Designing a nanobody against a YdhG-like domain-containing protein

The target, a YdhG-like domain-containing protein or one domain of it: MTVVDDYISEFPEQTQSIMQQMRTIIHQEAPGVKEKISYGMPTFFTNGNLVHFAGYKKHIGFYPAPSAISQFEDQLKEYKYAKGSVQFPLNQPIPYDLIRKMVQFRVKESDL

The starting nanobody: EVQLVESGGGLVQAGGSLRLSCVASGITVSINFMAWYRQPPGNERDWVATIVGDDIVYADSVKGRFTVSRDNAKNTLYLQMNSLEPEDTATYYCWDEDNKIWGQGTLVTVSS

The site on the target combines strand residues (Met41, His52, Ala54, His59, Tyr63, Gln87), loop residues (Tyr39, Gly40, Asn49, Tyr56, Lys80, Ala82 to Ser85) and the helical Pro66. Numbering runs sequentially along each chain and follows no antibody scheme.

Each mutant is made from the parent, meaning the best design so far. All structures and shifts in binding come from computer prediction, with nothing measured at the bench.

Problem. What does N99S, in the binder's CDR3, do to the starting design?

Solution. Predicted affinity rises sharply, and this mutant becomes the parent. Neither Asn99 nor Ser99 keeps a stable contact with the target, but the neighbouring binder residue, Asp98, gains a salt bridge to target Lys83. The benefit is probably indirect, perhaps through the way the loop sits.

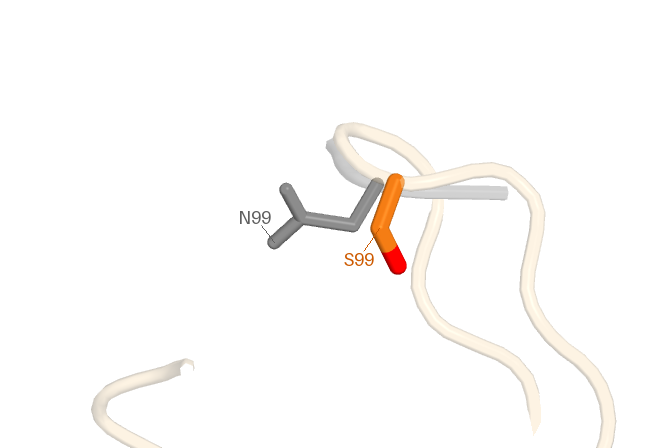
N99S is shown with the old side chain gray and the new one orange; target residues, otherwise blue, are too distant to be drawn. In every panel, a dashed line is a polar contact in that particular model; the text goes by what most predictions agree on, which may be fewer bonds.

Problem. I31L moves the branch point of a hydrophobic side chain in CDR1. How does it fare?

Solution. Predicted affinity falls, so Ile31 stays. The isoleucine rests against target Lys83, whereas leucine only grazes it, and the salt bridge from binder Asp98 to that lysine disappears. In this parent, a looser hold on Lys83 is a plausible cause.

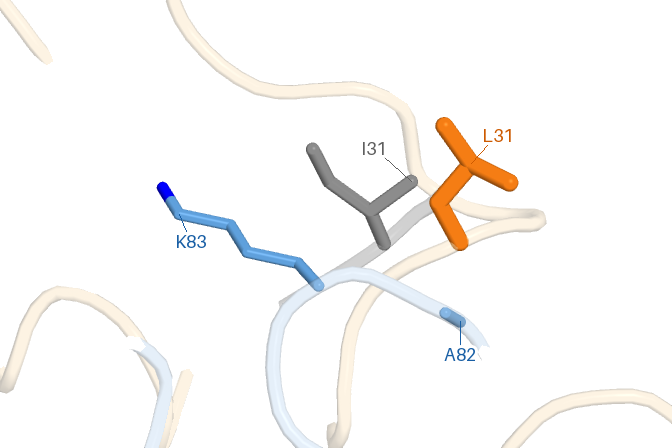
I31L is shown beside target Ala82 and Lys83.

Problem. What follows from D54V+V57T+E97D, which spans CDR2 and CDR3?

Solution. There is a large fall in predicted affinity, and the parent stands. Val54 cannot form the salt bridge that Asp54 makes with target Lys80. Thr57 hydrogen-bonds to target Tyr56, replacing the packing of Val57. The shorter Asp97 still holds target Tyr39 but lacks the hydrogen bond from Glu97 to target Asn49. Binder Asp98 also loses its bridge to target Lys83. The lost polar contacts may explain the fall, though no single change can be blamed.

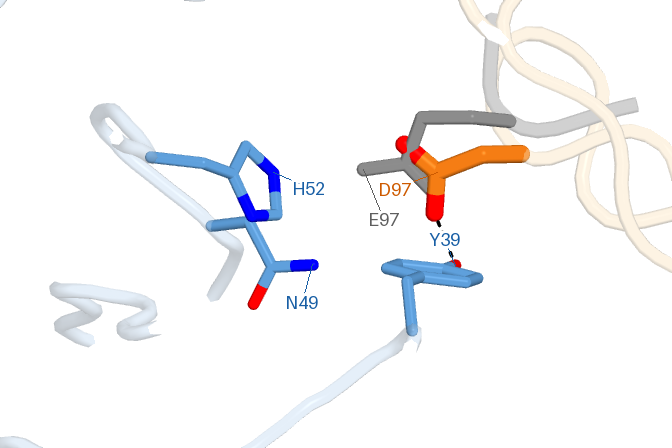
E97D is shown with target Tyr39, Asn49 and His52.

Problem. F33W enlarges an aromatic ring in CDR1. What happens?

Solution. The mutant's predicted affinity falls, and it is set aside. Phe33 nestles among target Tyr39, Met41, His52 and Tyr63, while tryptophan keeps the aromatic partners but loses Met41. Binder Thr50 also loses its hydrogen bond to the backbone of target Tyr39, binder Trp95 its packing on that tyrosine, and binder Glu97 its bond to target Asn49. The extra bulk seems to unsettle the surrounding fit.

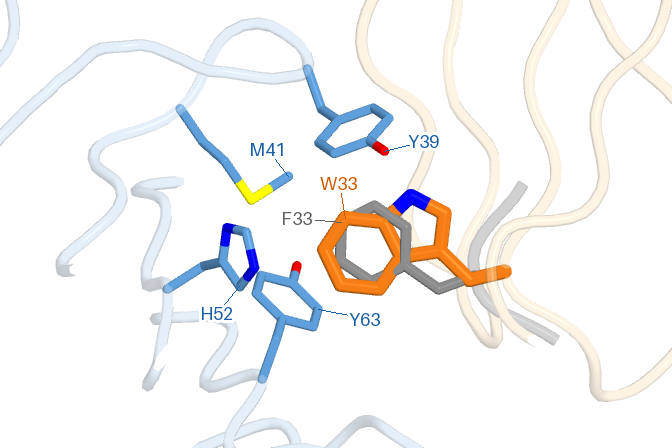
F33W is shown among target Tyr39, Met41, His52 and Tyr63.

Problem. V57I+E97Y+S99N enlarges side chains in CDR2 and CDR3 and restores the original residue at 99. How does it compare?

Solution. Predicted affinity rises, and all three changes are carried forward. Ile57 keeps the valine's contact with target Tyr56 and also reaches target Gly40. Tyr97 gives up the glutamate's hydrogen bond to target Tyr39, but still lies against that ring and bonds to target Asn49. It also adds packing and a hydrogen bond with target His52, which binder Phe33 no longer touches. Asn99 now hydrogen-bonds to target Lys83, while binder Asp98 loses its salt bridge there. This mutant alone cannot show which change is responsible.

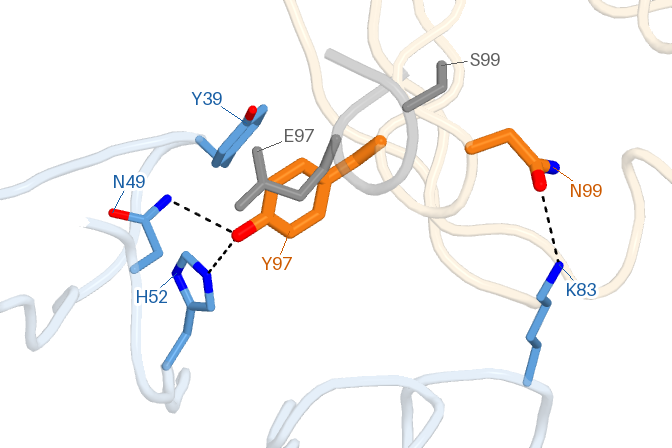
E97Y+S99N is shown with target Tyr39, Asn49, His52 and Lys83.

Problem. What is the effect of I57R, which puts a long, positive side chain in CDR2?

Solution. Predicted affinity falls steeply, and Ile57 is retained. Where isoleucine lies against target Gly40 and Tyr56, arginine reaches to target Tyr7 and hydrogen-bonds to the Gly40 backbone. The nanobody shifts on the site, and binder Ala35, Asp54 and Asp55 lose their respective contacts with target Tyr39, Lys80 and Gln87. A compact hydrophobic residue appears to suit this spot better.

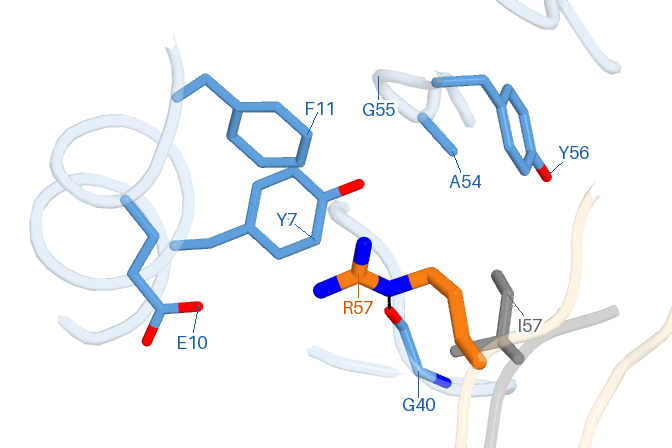
I57R is shown with nearby target residues including Tyr7, Gly40 and Tyr56.

Problem. What does the CDR1 change I31L do in the present parent?

Solution. This time predicted affinity rises, and Leu31 joins the parent. Here Ile31 starts out against target Ala82, and with leucine the binder's backbone hydrogen-bonds to the backbone of target Lys83. That bond does not use the side chain and need not be the cause of the gain. The firmer lesson is that one change can have opposite effects in different parents.

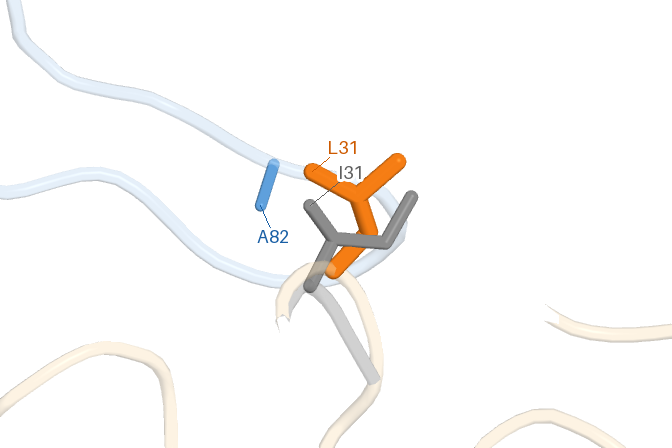
I31L is shown next to target Ala82.

Problem. How does N32M+D98Y+N99D, in CDR1 and CDR3, turn out?

Solution. A fall in predicted affinity leaves the parent in place. Met32, like Asn32, only brushes target Lys83. Tyr98 keeps the aspartate's packing on target Pro66 and Lys83, and adds packing on target Gly84 and a hydrogen bond to its backbone. Asp99 loses the asparagine's bond to Lys83, despite carrying a complementary charge. Elsewhere, binder Ile57 gains target Met41 and binder Ala35 leaves target Tyr39. These mixed contacts point to no clear cause.

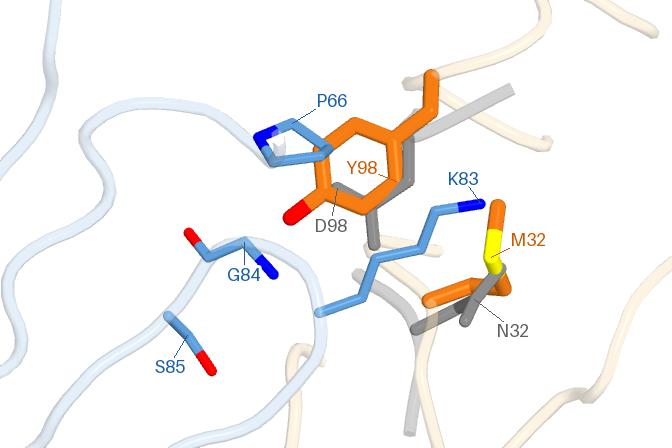
N32M+D98Y is shown with target Pro66, Lys83, Gly84 and Ser85.

Problem. F33D+D55Y+D98P makes a change in each CDR. What is the result?

Solution. Predicted affinity falls a long way, and none of the changes is kept. In the parent, Phe33 sits against target Tyr39, Met41 and Tyr63, Asp55 hydrogen-bonds to target His59 and Gln87, and Asp98 lies on target Pro66 and Lys83. The mutant cannot be placed reliably, so its contacts are unknown. Charge in a hydrophobic patch, added bulk and a stiffened loop could each contribute.

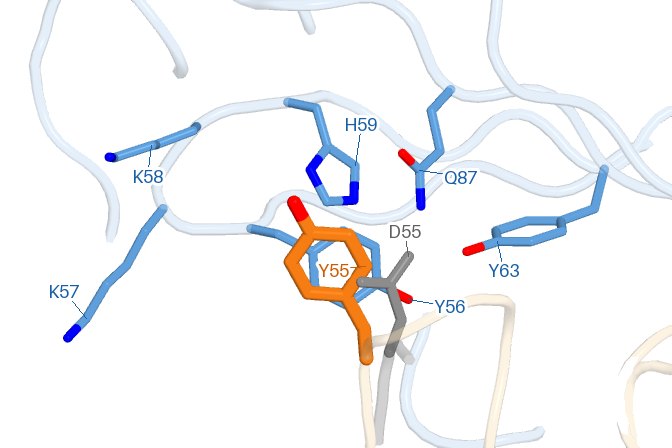
D55Y, overlaid on the parent's pose, is shown with target residues including Tyr56, His59, Tyr63 and Gln87.

Problem. F33Y adds a hydroxyl to the ring in CDR1. What does that do?

Solution. It brings a large fall in predicted affinity, so Phe33 remains. No trustworthy binding position emerges for the mutant. One inference is that the space among target Tyr39, Met41 and Tyr63 fits phenylalanine closely and offers a hydroxyl neither room nor a suitable partner.

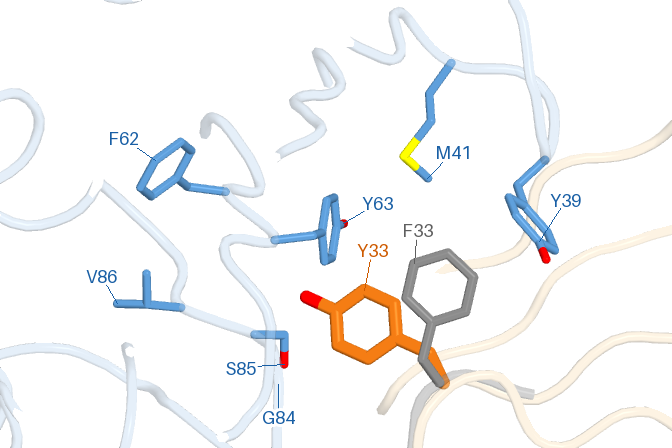
F33Y, overlaid on the parent's pose, is shown with target residues including Tyr39, Met41 and Tyr63.

Problem. What about F33D+D54S+D55E, in CDR1 and CDR2?

Solution. Again predicted affinity falls heavily, and the parent is unchanged. The mutant's placement is too uncertain to read contacts from. Chemically, it removes the ring at binder position 33, removes the charge that pairs with target Lys80, and lengthens the acid facing target His59 and Gln87. Their effects cannot be separated here.

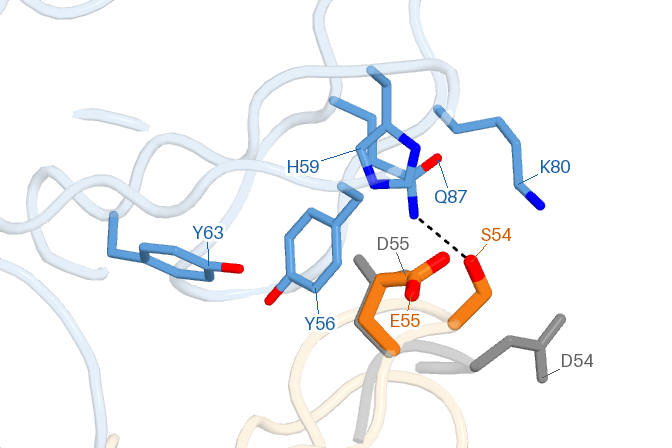
D54S+D55E is shown with target Tyr56, His59, Tyr63, Lys80 and Gln87.

Problem. A35D+D55N+N99R alters a charge in each CDR. How does it fare?

Solution. Predicted affinity falls far below that of the parent, which is kept. Asp35 touches target Tyr39 as alanine does, but binder Trp95 loses its packing and hydrogen bond with that tyrosine, and binder Thr50 loses its bond to the tyrosine's backbone. Asn55 keeps target Tyr56 and His59 but not Gln87, which bonds to binder Asp54 instead. Arg99 lacks the asparagine's bond to target Lys83. A charge beside Tyr39 may be disruptive, though that change is not tested alone.

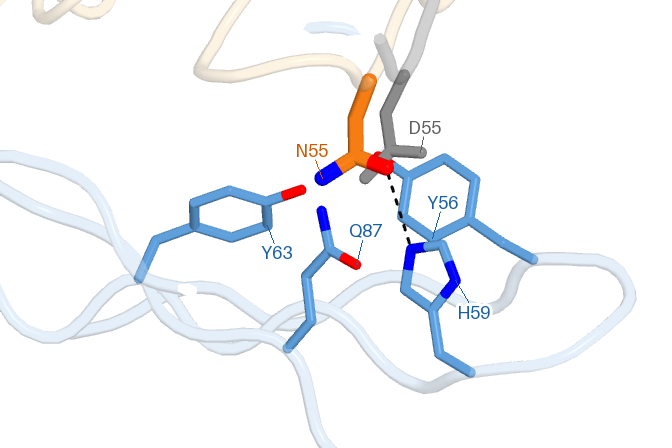
D55N is shown with target Tyr56, His59, Tyr63 and Gln87.

Problem. What happens when L31F brings another aromatic ring into CDR1?

Solution. Predicted affinity holds about level, and the parent keeps Leu31. Phe31 makes only glancing contact with target Ala82 and lacks the backbone hydrogen bond to target Lys83. That bond therefore seems dispensable, and the contacts do not explain the preferences at this position.

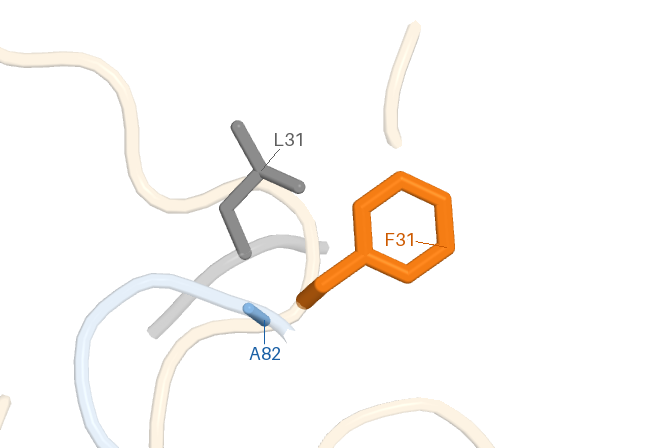
L31F is shown next to target Ala82.

Problem. F33L trades an aromatic side chain in CDR1 for an aliphatic one. What follows?

Solution. Predicted affinity falls sharply, and the change is dropped. Of the phenylalanine's target partners, Tyr39, Met41 and Tyr63, leucine only just reaches Met41. Binder Ala35 and Trp95 also lose hold of target Tyr39. Hydrophobicity alone seems insufficient, and the flat ring probably supports the packing around it.

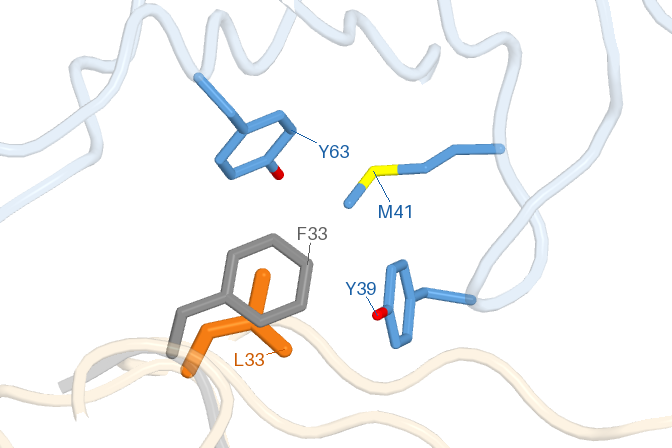
F33L is shown among target Tyr39, Met41 and Tyr63.

Problem. How does the design respond to D55M, which replaces an acid in CDR2 with a flexible, nonpolar side chain?

Solution. Its predicted affinity falls greatly, so Asp55 stays. Methionine keeps the contact with target Tyr56 and adds packing on target Ala54 and Tyr63, but loses the hydrogen bonds to target His59 and Gln87. The added packing apparently cannot make up for leaving those polar groups without their partner.

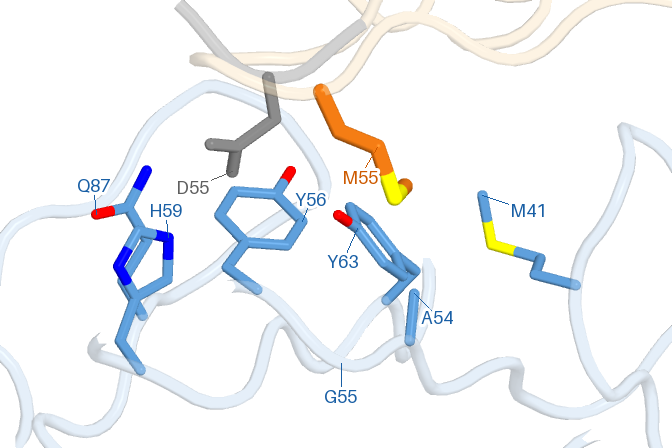
D55M is shown with target residues including Ala54, Tyr56, His59, Tyr63 and Gln87.

Problem. Y97E returns a CDR3 position to its starting residue. What is the outcome?

Solution. Predicted affinity falls, and Tyr97 is kept. Glutamate lies against target Tyr39 and hydrogen-bonds to it, but lacks the tyrosine's bonds to target Asn49 and His52 and its packing on His52. This isolates a benefit from Tyr97, probably because it offers a ring and a hydroxyl together.

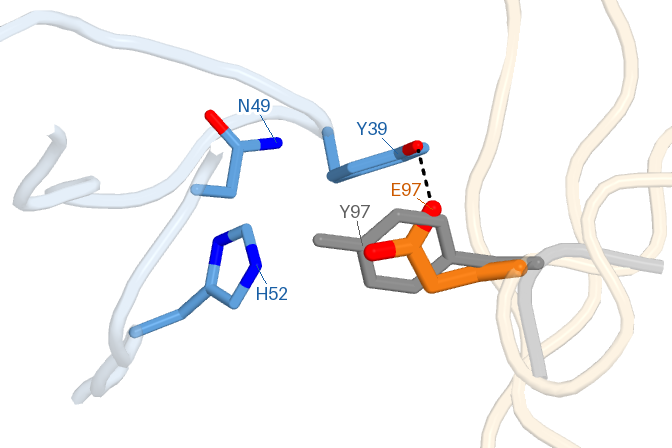
Y97E is shown with target Tyr39, Asn49 and His52.

The best design overall is I31L+V57I+E97Y, with a confidently modelled interface and a predicted affinity far above that of the start: EVQLVESGGGLVQAGGSLRLSCVASGITVSLNFMAWYRQPPGNERDWVATIVGDDIIYADSVKGRFTVSRDNAKNTLYLQMNSLEPEDTATYYCWDYDNKIWGQGTLVTVSS

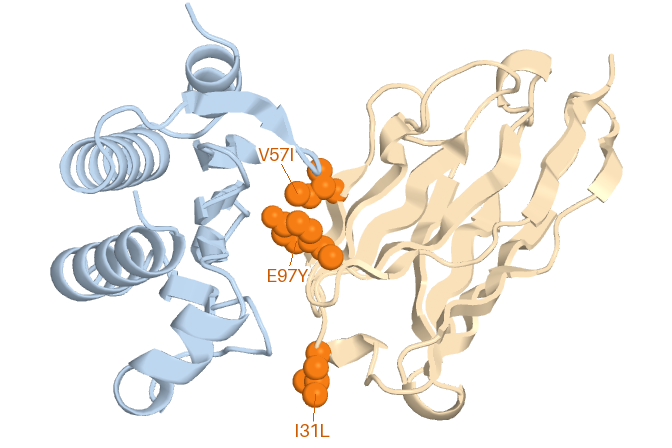
The final complex is shown with the target pale blue, the binder pale orange and the side chains of I31L+V57I+E97Y as orange spheres.

The predictions favor a binder that surrounds target Tyr39 with largely aromatic and nonpolar side chains. Binder Phe33, Ala35, Tyr37, Trp47, Thr50, Trp95 and Tyr97 all touch it, with Thr50 and Trp95 adding hydrogen bonds. Position 33 does best with phenylalanine, ahead of tryptophan and far ahead of tyrosine or leucine. At 97, tyrosine is favored over glutamate and engages target Asn49 and His52.

In CDR2, the predictions favor Asp55 facing target His59 and Gln87, and a compact hydrophobic residue such as Ile57 against target Gly40 and Tyr56. Binder Asp54 pairs with target Lys80, although its value is never tested alone. Near target Lys83, binder position 31 depends on context, with leucine and phenylalanine about equal in the final setting, and both serine and asparagine at 99 appear in improved designs.

The predictions argue against replacing binder Phe33, putting arginine at 57, trading the hydrogen bonds at 55 for nonpolar packing and, less certainly, placing a charge at 33 or 35 beside target Tyr39.